Biochemist: The target is a serine acetyltransferase from Bacillota, with this sequence: MNSIDSGLSIAHYGLLTIGNCKIGKNCRIQEGVNIGSTSGDIKAATIGDNVFVGTGAKIIGNIKIADNVVIGAGSVVTKSILEEGVTYAGVPARKISNNDSKKFIDSRLID

The starting antibody Fv, numbered sequentially along each chain, is: VH: EVQLVESGGGLMRPGGSLKLSCAASGFTFSDYDMSWVRQTPEKRLEWVAYIYYDGDEKYYADTEKGRFTISRDNAKNTLYLQLSSLKIEDTAMYYCVRGNQDWPDFLYWGQGTSVTVSS VL: DIKMTQSPSSMYASLGERVTFTCKASQDISDFVSWFQQRPGKSPKTLIYRASNLMDGVPSRFSGSGSGQDYSLTISSLEYEDMGVYFCLQNYSVPFTFGGGTKLELK

Folding the sequences together gives this model.
């Protein structure tokens, strides 16, 4: 069973697959994103507040994504992201900057 | 049975260096994230460092991250902590802690190795 | 940094009594709390992870509860072997931080 807190925004139409995950407040998930579990586990990711997930990203496994994280388009995240307010991208995803998600989440919700 | 045995502690002067080891057995070491946690003489617990199961990423507790380096040798089933530029406040019992594969958990603790830094 | 506050620093209780330890986080940590027991002279032992999951081999008299910022560890009926110090930890985000501990002594 998925658990999604308030403020989720799905920006575009397209294939979106969300497994048994938990998604915090004010997240923005673009089209083509998959959030799924791995073999032998029924849970998918636990995603914090104010997370931006770019188009086509894959978040795989029972992993934790910290608050205020940006996941770049097309990225494959297979390990937890434990530091708040950073940007990950790539295949496999790795930290590429200390930029947080504020500008991506927030043109409609911050104030 | 999960076993974690720390070694390498001792009495040091400020400014010195020391490398701690943790020998792991009873599980497939390369499947699990690992941490170092220390307990001060005042009995407070402080997380020190965390390393992914494959060594890919590392996290450190304080602004002096450059003084300590966590590493692992999965072929030898051994976790390490290199302590450099030691300070009196680094005096503590240092514990090796096994986490989980996908989570920063603290599930199994070793017996500890003592580090004392004094003038 | 997320601060974990445990109070009181010590408490007394009788055998068979229900005992509750509390831990408050400085922010919502979404159940990323673990509880540890440290008996006198021993290393810490994990009792509970992810707020409410009991480690294998831990007696069923131990349970964890709470949500958001407020978490509890409960011993339903205190036994002599339960004497020691109890710590909480948040593992929501780095740096991971422990509470100051609560020492449990028998009357």
């Amino acid at each position: 069973m998925n658990s999604i807190d308030s403020g989720l925004s799905i920006a575009h139409y397209g294939l979106l697959t969300i497994g048994n995950c938990k998604i915090g407040k004010n997240c923005r998930i673009q089209e083509g994103v998959n959030i799924g579990s791995t073999s032998g586990d029924i849970k998918a990711a636990t995603i914090g507040d104010n997370v931006f997930v770019g188009t086509g990203a894959k978040i795989i496994g029972n992993i934790k994504i910290a608050d205020n994280v940006v996941i770049g388009a097309g990225s494959v995240v297979t390990k937890s992201i434990l530091e708040e307010g950073v940007t990950y991208a790539g295949v496999p995803a790795r930290k590429i900057s200390n930029n947080d998600s504020k500008k991506f989440i927030d043109s409609r919700l911050i104030d | 049975e999960v076993q974690l045995v720390e070694s390498g502690g001792g009495l040091m002067r400020p400014g010195g260096s020391l490398k701690l080891s943790c020998a792991a057995s009873g599980f497939t070491f390369s499947d699990y994230d690992m941490s170092w946690v220390r307990q001060t003489p005042e009995k407070r617990l402080e997380w020190v460092a965390y390393i992914y199961y494959d060594g890919d990423e590392k996290y450190y507790a304080d602004t002096e991250k450059g003084r300590f380096t966590i590493s692992r040798d999965n072929a030898k089933n051994t976790l390490y902590l290199q302590l450099s530029s030691l300070k009196i406040e680094d005096t503590a019992m240092y514990y090796c802690v096994r986490g989980n594969q996908d989570w920063p958990d603290f599930l199994y603790w070793g017996q500890g190795t003592s580090v004392t830094v004094s003038s | 940094d997320i601060k974990m506050t445990q109070s009181p620093s010590s408490m007394y209780a009788s055998l068979g009594e229900r005992v509750t330890f509390t831990c408050k986080a400085s922010q919502d940590i979404s159940d990323f709390v673990s509880w540890f027991q440290q008996r006198p002279g021993k290393s810490p032992k994990t009792l509970i992870y992810r707020a409410s999951n009991l480690m294998d081999g831990v007696p069923s008299r131990f349970s964890g509860s709470g949500s958001g910022q407020d978490y509890s560890l409960t011993i339903s009926s205190l036994e002599y072997e339960d004497m020691g110090v109890y710590f909480c930890l948040q593992n929501y985000s780095v740096p991971f931080t422990f509470g100051g501990g609560t020492k449990l002594e028998l009357k």

Structural biologist: All structures and binding effects here are computed, reflecting how a structure predictor rates the interface rather than any measurement.

Biochemist: What does VH D54E do?

Structural biologist: The modelled interface deteriorates. Glu54 keeps the salt bridge that Asp54 makes in CDR-H2 with target Lys79, but neighbouring VH Tyr53 no longer rests against that lysine. The longer acid may disturb the fit around it.

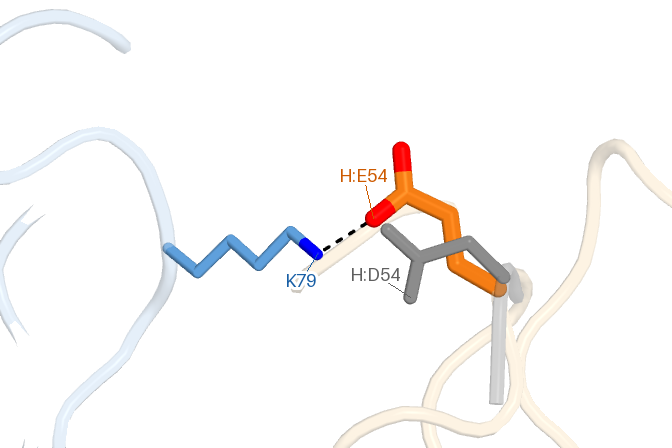
VH D54E beside target Lys79, with the old side chain gray, the new one orange and target residues blue. Only one of the repeated predictions is pictured each time, with dashes for its possible hydrogen bonds; only those that persist from model to model count as bonds in the text.

Biochemist: What about VL V94F, in CDR-L3?

Structural biologist: It is predicted to bind far worse. Val94 lies against target Leu82 and Glu83 and forms a backbone-to-backbone hydrogen bond with Leu82. The mutant cannot be placed reliably, perhaps because a phenyl ring is too bulky for so close an approach.

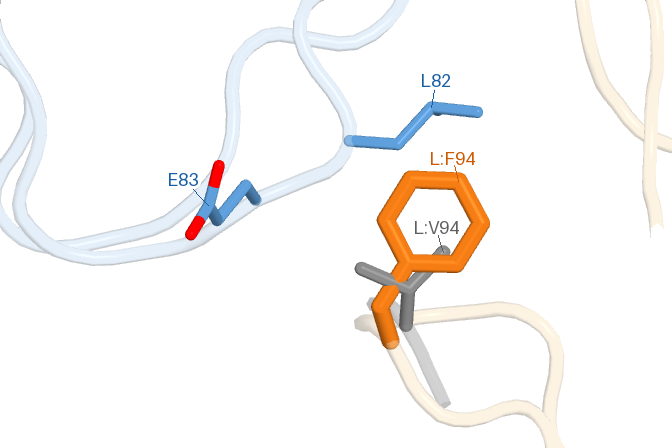
VL V94F laid onto the parent's pose, with target Leu82 and Glu83.

Biochemist: And VH Y50L together with VH Y52L?

Structural biologist: The predicted effect is strongly negative. In the parent, Tyr50 covers target Leu82, while Tyr52 meets target Lys79 and hydrogen-bonds to the Ser80 backbone. With both rings gone, no trustworthy binding arrangement emerges, and this mutant cannot tell us which loss matters more.

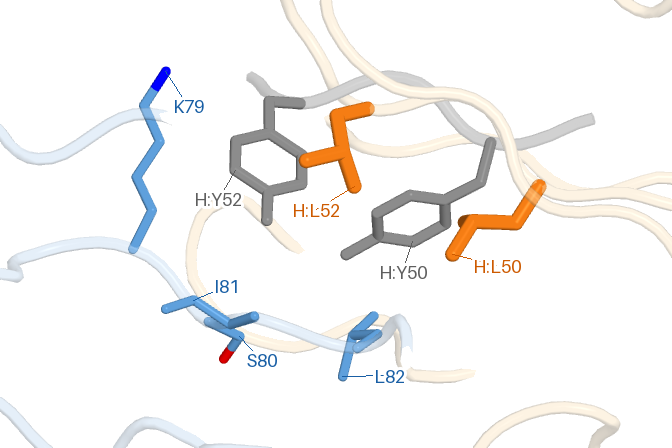
VH Y50L and Y52L with target Lys79, Ser80, Ile81 and Leu82.

Biochemist: How does the charge reversal VH E57K fare?

Structural biologist: It is far inferior by the score. Glu57 in CDR-H2 hydrogen-bonds to target Tyr88, whereas the mutant has no dependable pose. Target Arg94 is nearby, so this strand region plausibly suits an acid better than a lysine.

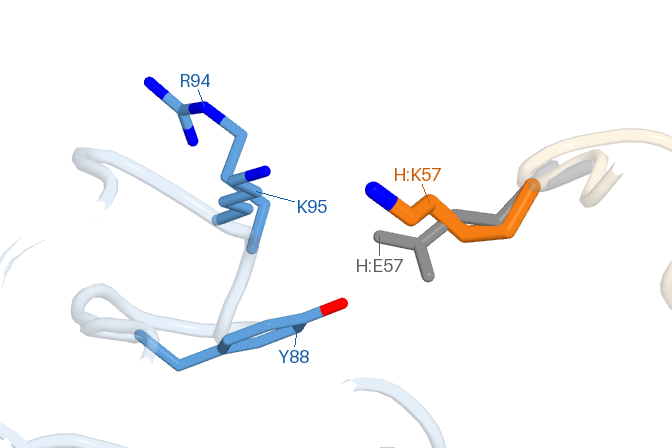
VH E57K laid onto the parent's pose, with target Tyr88, Arg94 and Lys95.

Biochemist: What happens with VH Y53H?

Structural biologist: The prediction is essentially unchanged, and the parent stays. Tyr53 leans on target Lys79, while His53 finds no lasting partner, and VH Glu57 loses its hydrogen bond to target Tyr88. Neither contact seems essential here.

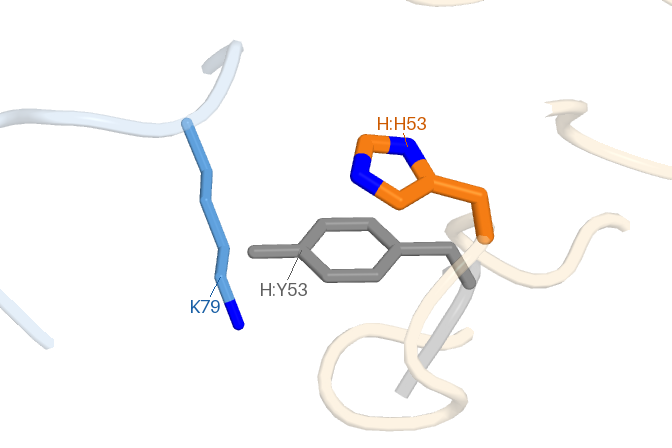
VH Y53H beside target Lys79.

Biochemist: And VL F32E, in CDR-L1?

Structural biologist: The modelled interface improves, making this the new parent. Phe32 lies against target Thr46 and Lys64, whereas Glu32 only grazes Lys64. However, VH Trp103 now reaches Thr46, and the VL Asn91 backbone hydrogen-bonds to Lys64, although VL Tyr92 loses its packing there. Removing the ring may let neighbours settle in, while the acid complements the lysine's charge.

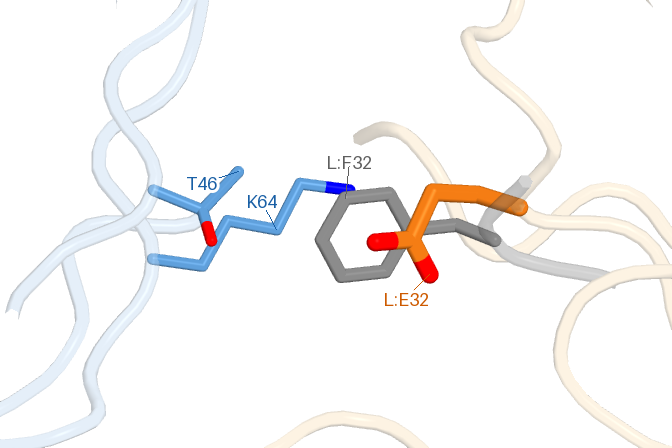
VL F32E with target Thr46 and Lys64.

Biochemist: What does VH Y52L do without the mutation at 50?

Structural biologist: This mutant is predicted to bind worse. Leu52 still touches target Lys79 but gives up tyrosine's packing and hydrogen bond at Ser80. VH Tyr59 also loses its hydrogen bond to target Tyr88. A branched side chain apparently covers this loop less well than a flat ring.

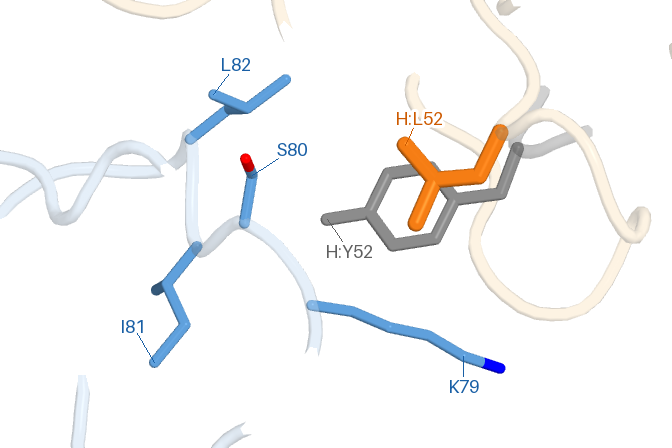
VH Y52L with target Lys79, Ser80, Ile81 and Leu82.

Biochemist: And VH Y52K?

Structural biologist: The predicted effect is negative. Lys52 keeps the hydrogen bond to the target Ser80 backbone, but its packing shifts from Lys79 toward Leu82. VH Asp56 loses its salt bridge to target Arg94 and VH Tyr59 its bond to Tyr88, despite a new bridge between VL Asp28 and target Lys25. That Ser80 bond seems insufficient without the ring.

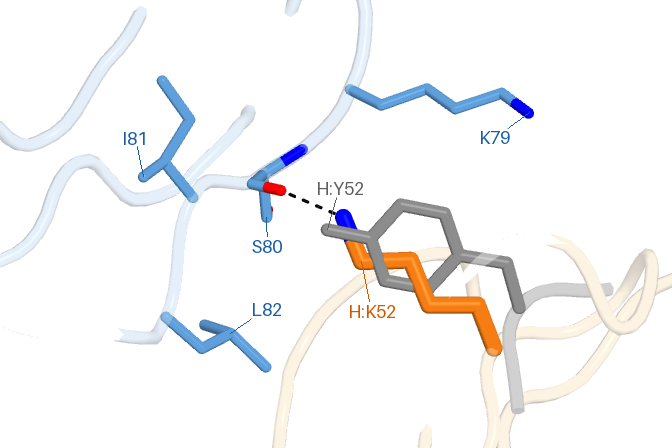
VH Y52K with target Lys79, Ser80, Ile81 and Leu82.

Biochemist: How about VH Y52F with VH Y53W?

Structural biologist: The pair is superior by the score and is carried forward. Phe52 keeps the ring against target Lys79 and Ser80 without tyrosine's hydrogen bond, Trp53 only brushes Lys79, and VL Glu32 settles against target Lys64. Neither mutation can take the credit alone, but the hydroxyl at 52 appears dispensable.

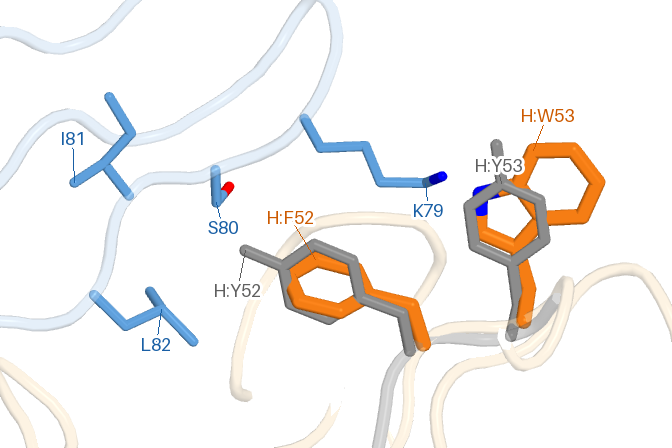
VH Y52F and Y53W with target Lys79, Ser80, Ile81 and Leu82.

Biochemist: What does VH D102N do in CDR-H3?

Structural biologist: It is predicted to bind better and becomes the parent. Asp102 touches target Ile63 and hydrogen-bonds to Ser80 through its own backbone. Asn102 keeps both, contacts Lys79, and adds hydrogen bonds to the Thr78 and Ser80 backbones, while VH Trp53 closes on Lys79. An amide can donate hydrogen bonds to backbone carbonyls where a carboxylate cannot, which probably explains the gain.

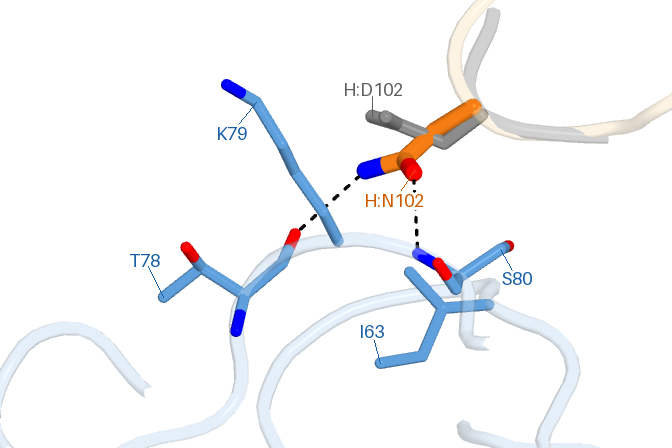
VH D102N with target Ile63, Thr78, Lys79 and Ser80.

Biochemist: And VH D56T, in CDR-H2?

Structural biologist: Here the modelled interface deteriorates. Asp56 forms salt bridges with target Lys79 and Arg94, while Thr56 offers just a hydrogen bond to Lys79. VH Glu57 also loses its bridge to Arg94 and replaces VH Tyr59 in bonding to target Tyr88. The cost may lie in this wider rearrangement.

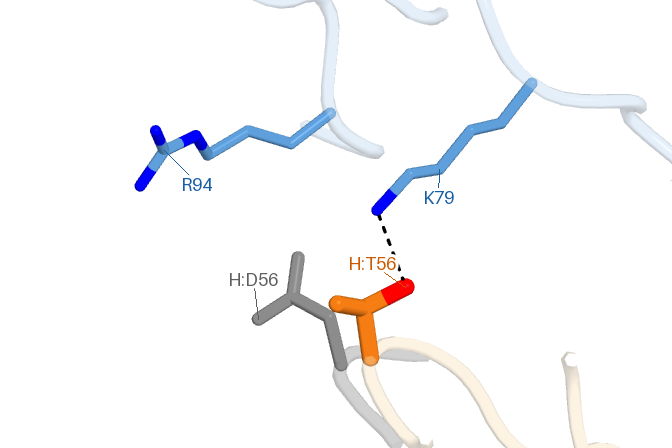
VH D56T with target Lys79 and Arg94.

Biochemist: What about VH G99D, in CDR-H3?

Structural biologist: The predicted effect is positive, so the parent now carries it. Neither Gly99 nor Asp99 makes a lasting target contact. Further along the loop, VH Trp103 gains hydrogen bonds to target Asn62, and VH Asn102 fits against Ser80 while losing its bond to Thr78. The benefit looks indirect, possibly from replacing a flexible glycine and reshaping the loop.

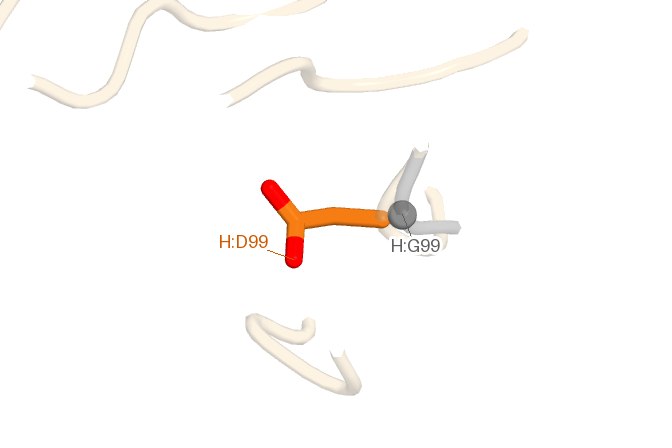
VH G99D, with no target residue close enough to be drawn.

Biochemist: How does VH N102G compare?

Structural biologist: It is inferior by the score. Gly102 retains only its backbone hydrogen bond to target Ser80, shedding asparagine's other bonds there and its packing with Ile63, Lys79 and Ser80. VH Trp103 loses a bond to target Asn62, and VL Val94 its backbone bond to Leu82. The amide side chain seems to steady more than its own site.

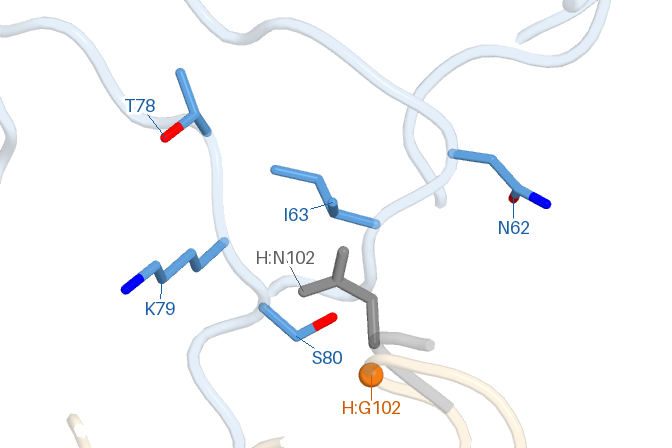
VH N102G with target Asn62, Ile63, Thr78, Lys79 and Ser80.

Biochemist: And VH E57H?

Structural biologist: The modelled interface deteriorates sharply. Glu57 only skims target Lys79, Tyr88, Ala93 and Arg94 in this parent, yet His57 leaves the pose uncertain. Such light contacts do not explain the drop. Both histidine and lysine remove a negative charge beside basic target residues, which may be the common cause.

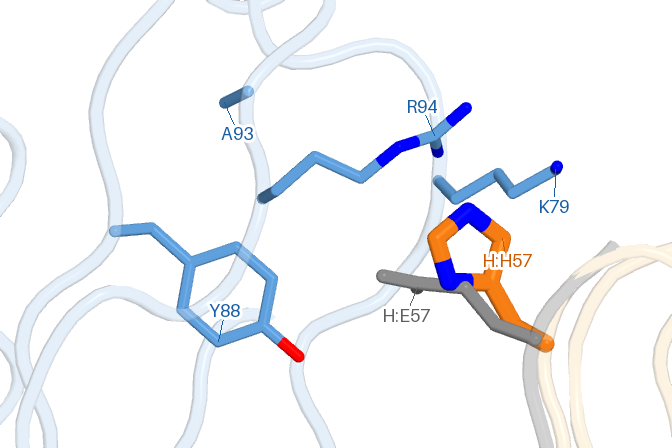
VH E57H laid onto the parent's pose, with target Lys79, Tyr88, Ala93 and Arg94.

Biochemist: What happens with VL S93F, in CDR-L3?

Structural biologist: The predicted effect is about neutral, so the parent stands. Ser93 hydrogen-bonds to target Glu84, whereas Phe93 lies against Asp67 and Glu84. Added surface may offset the lost bond.

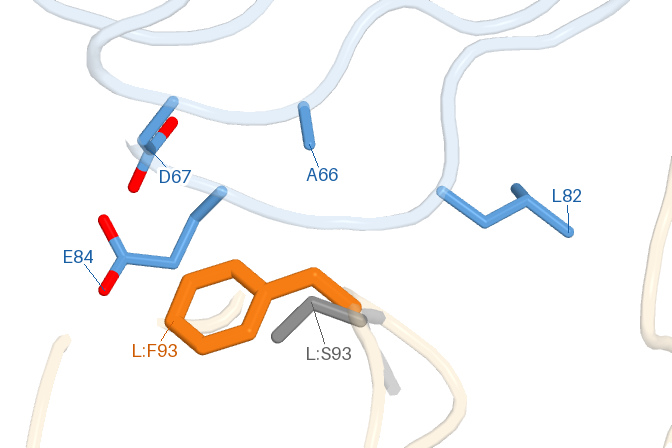
VL S93F with target Ala66, Asp67, Leu82 and Glu84.

Biochemist: And VH D56N?

Structural biologist: It is predicted to bind about as well, and the parent is kept. Asn56 loses both salt bridges, to target Lys79 and Arg94, and only grazes Lys79, while VH Trp103 slips off target Ile63. Charge alone therefore seems not to explain the threonine result. Asparagine preserves aspartate's shape, which may matter more, though the parents differ.

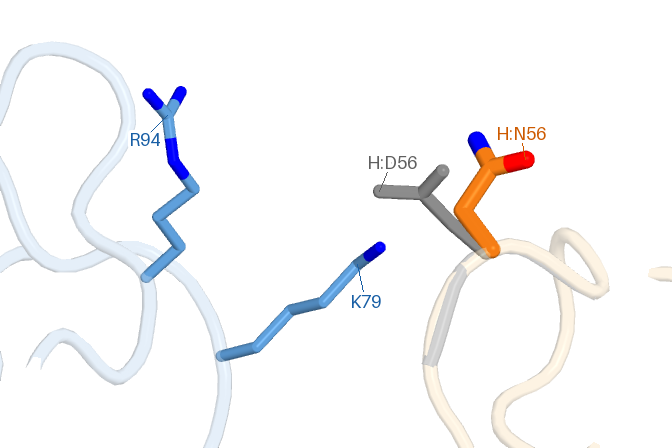
VH D56N with target Lys79 and Arg94.

Biochemist: Which design is best overall?

Structural biologist: The one combining VL F32E with VH Y52F, Y53W, G99D and D102N. It is predicted to bind far better than the starting Fv, with a confidently modelled interface. Its sequence is: VH: EVQLVESGGGLMRPGGSLKLSCAASGFTFSDYDMSWVRQTPEKRLEWVAYIFWDGDEKYYADTEKGRFTISRDNAKNTLYLQLSSLKIEDTAMYYCVRDNQNWPDFLYWGQGTSVTVSS VL: DIKMTQSPSSMYASLGERVTFTCKASQDISDEVSWFQQRPGKSPKTLIYRASNLMDGVPSRFSGSGSGQDYSLTISSLEYEDMGVYFCLQNYSVPFTFGGGTKLELK

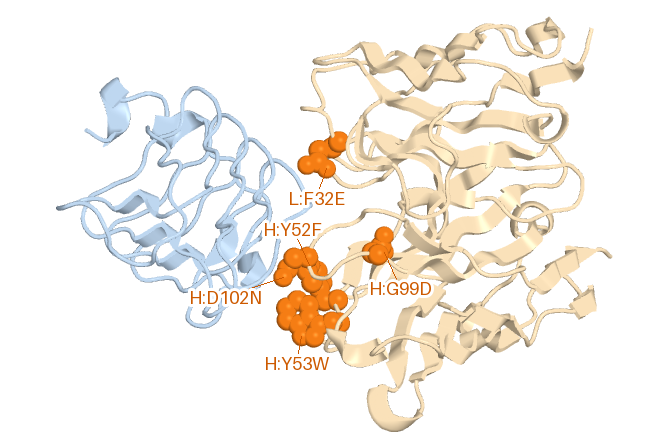
The whole final complex, with the target pale blue, the binder pale orange and side chains that differ from the start as orange spheres.

Biochemist: So what does this target want from a binder?

Structural biologist: The predictions favor a close fit along the target loop from Lys79 to Leu82. That means an aromatic ring at VH 52, asparagine at VH 102 for hydrogen bonds to Ser80, and compact valine at VL 94 beside Leu82. VH Tyr50, Tyr59 and Pro104 also surround that leucine, though none is mutated alone. On the neighbouring loops, VH Trp103 spans target Asn62 to Lys64, apparently helped by VH Asp99, and glutamate at VL 32 ends up forming a salt bridge with Lys64.

Around target Lys79 and Arg94, they favor a short acid at VH 54, glutamate at VH 57, and aspartate or asparagine at VH 56. VH 53 and VL 93 look more permissive. They disfavor leucine or lysine at VH 52, glutamate at VH 54, threonine at VH 56 and glycine at VH 102, and most strongly phenylalanine at VL 94, lysine or histidine at VH 57, and leucines at VH 50 and 52 together.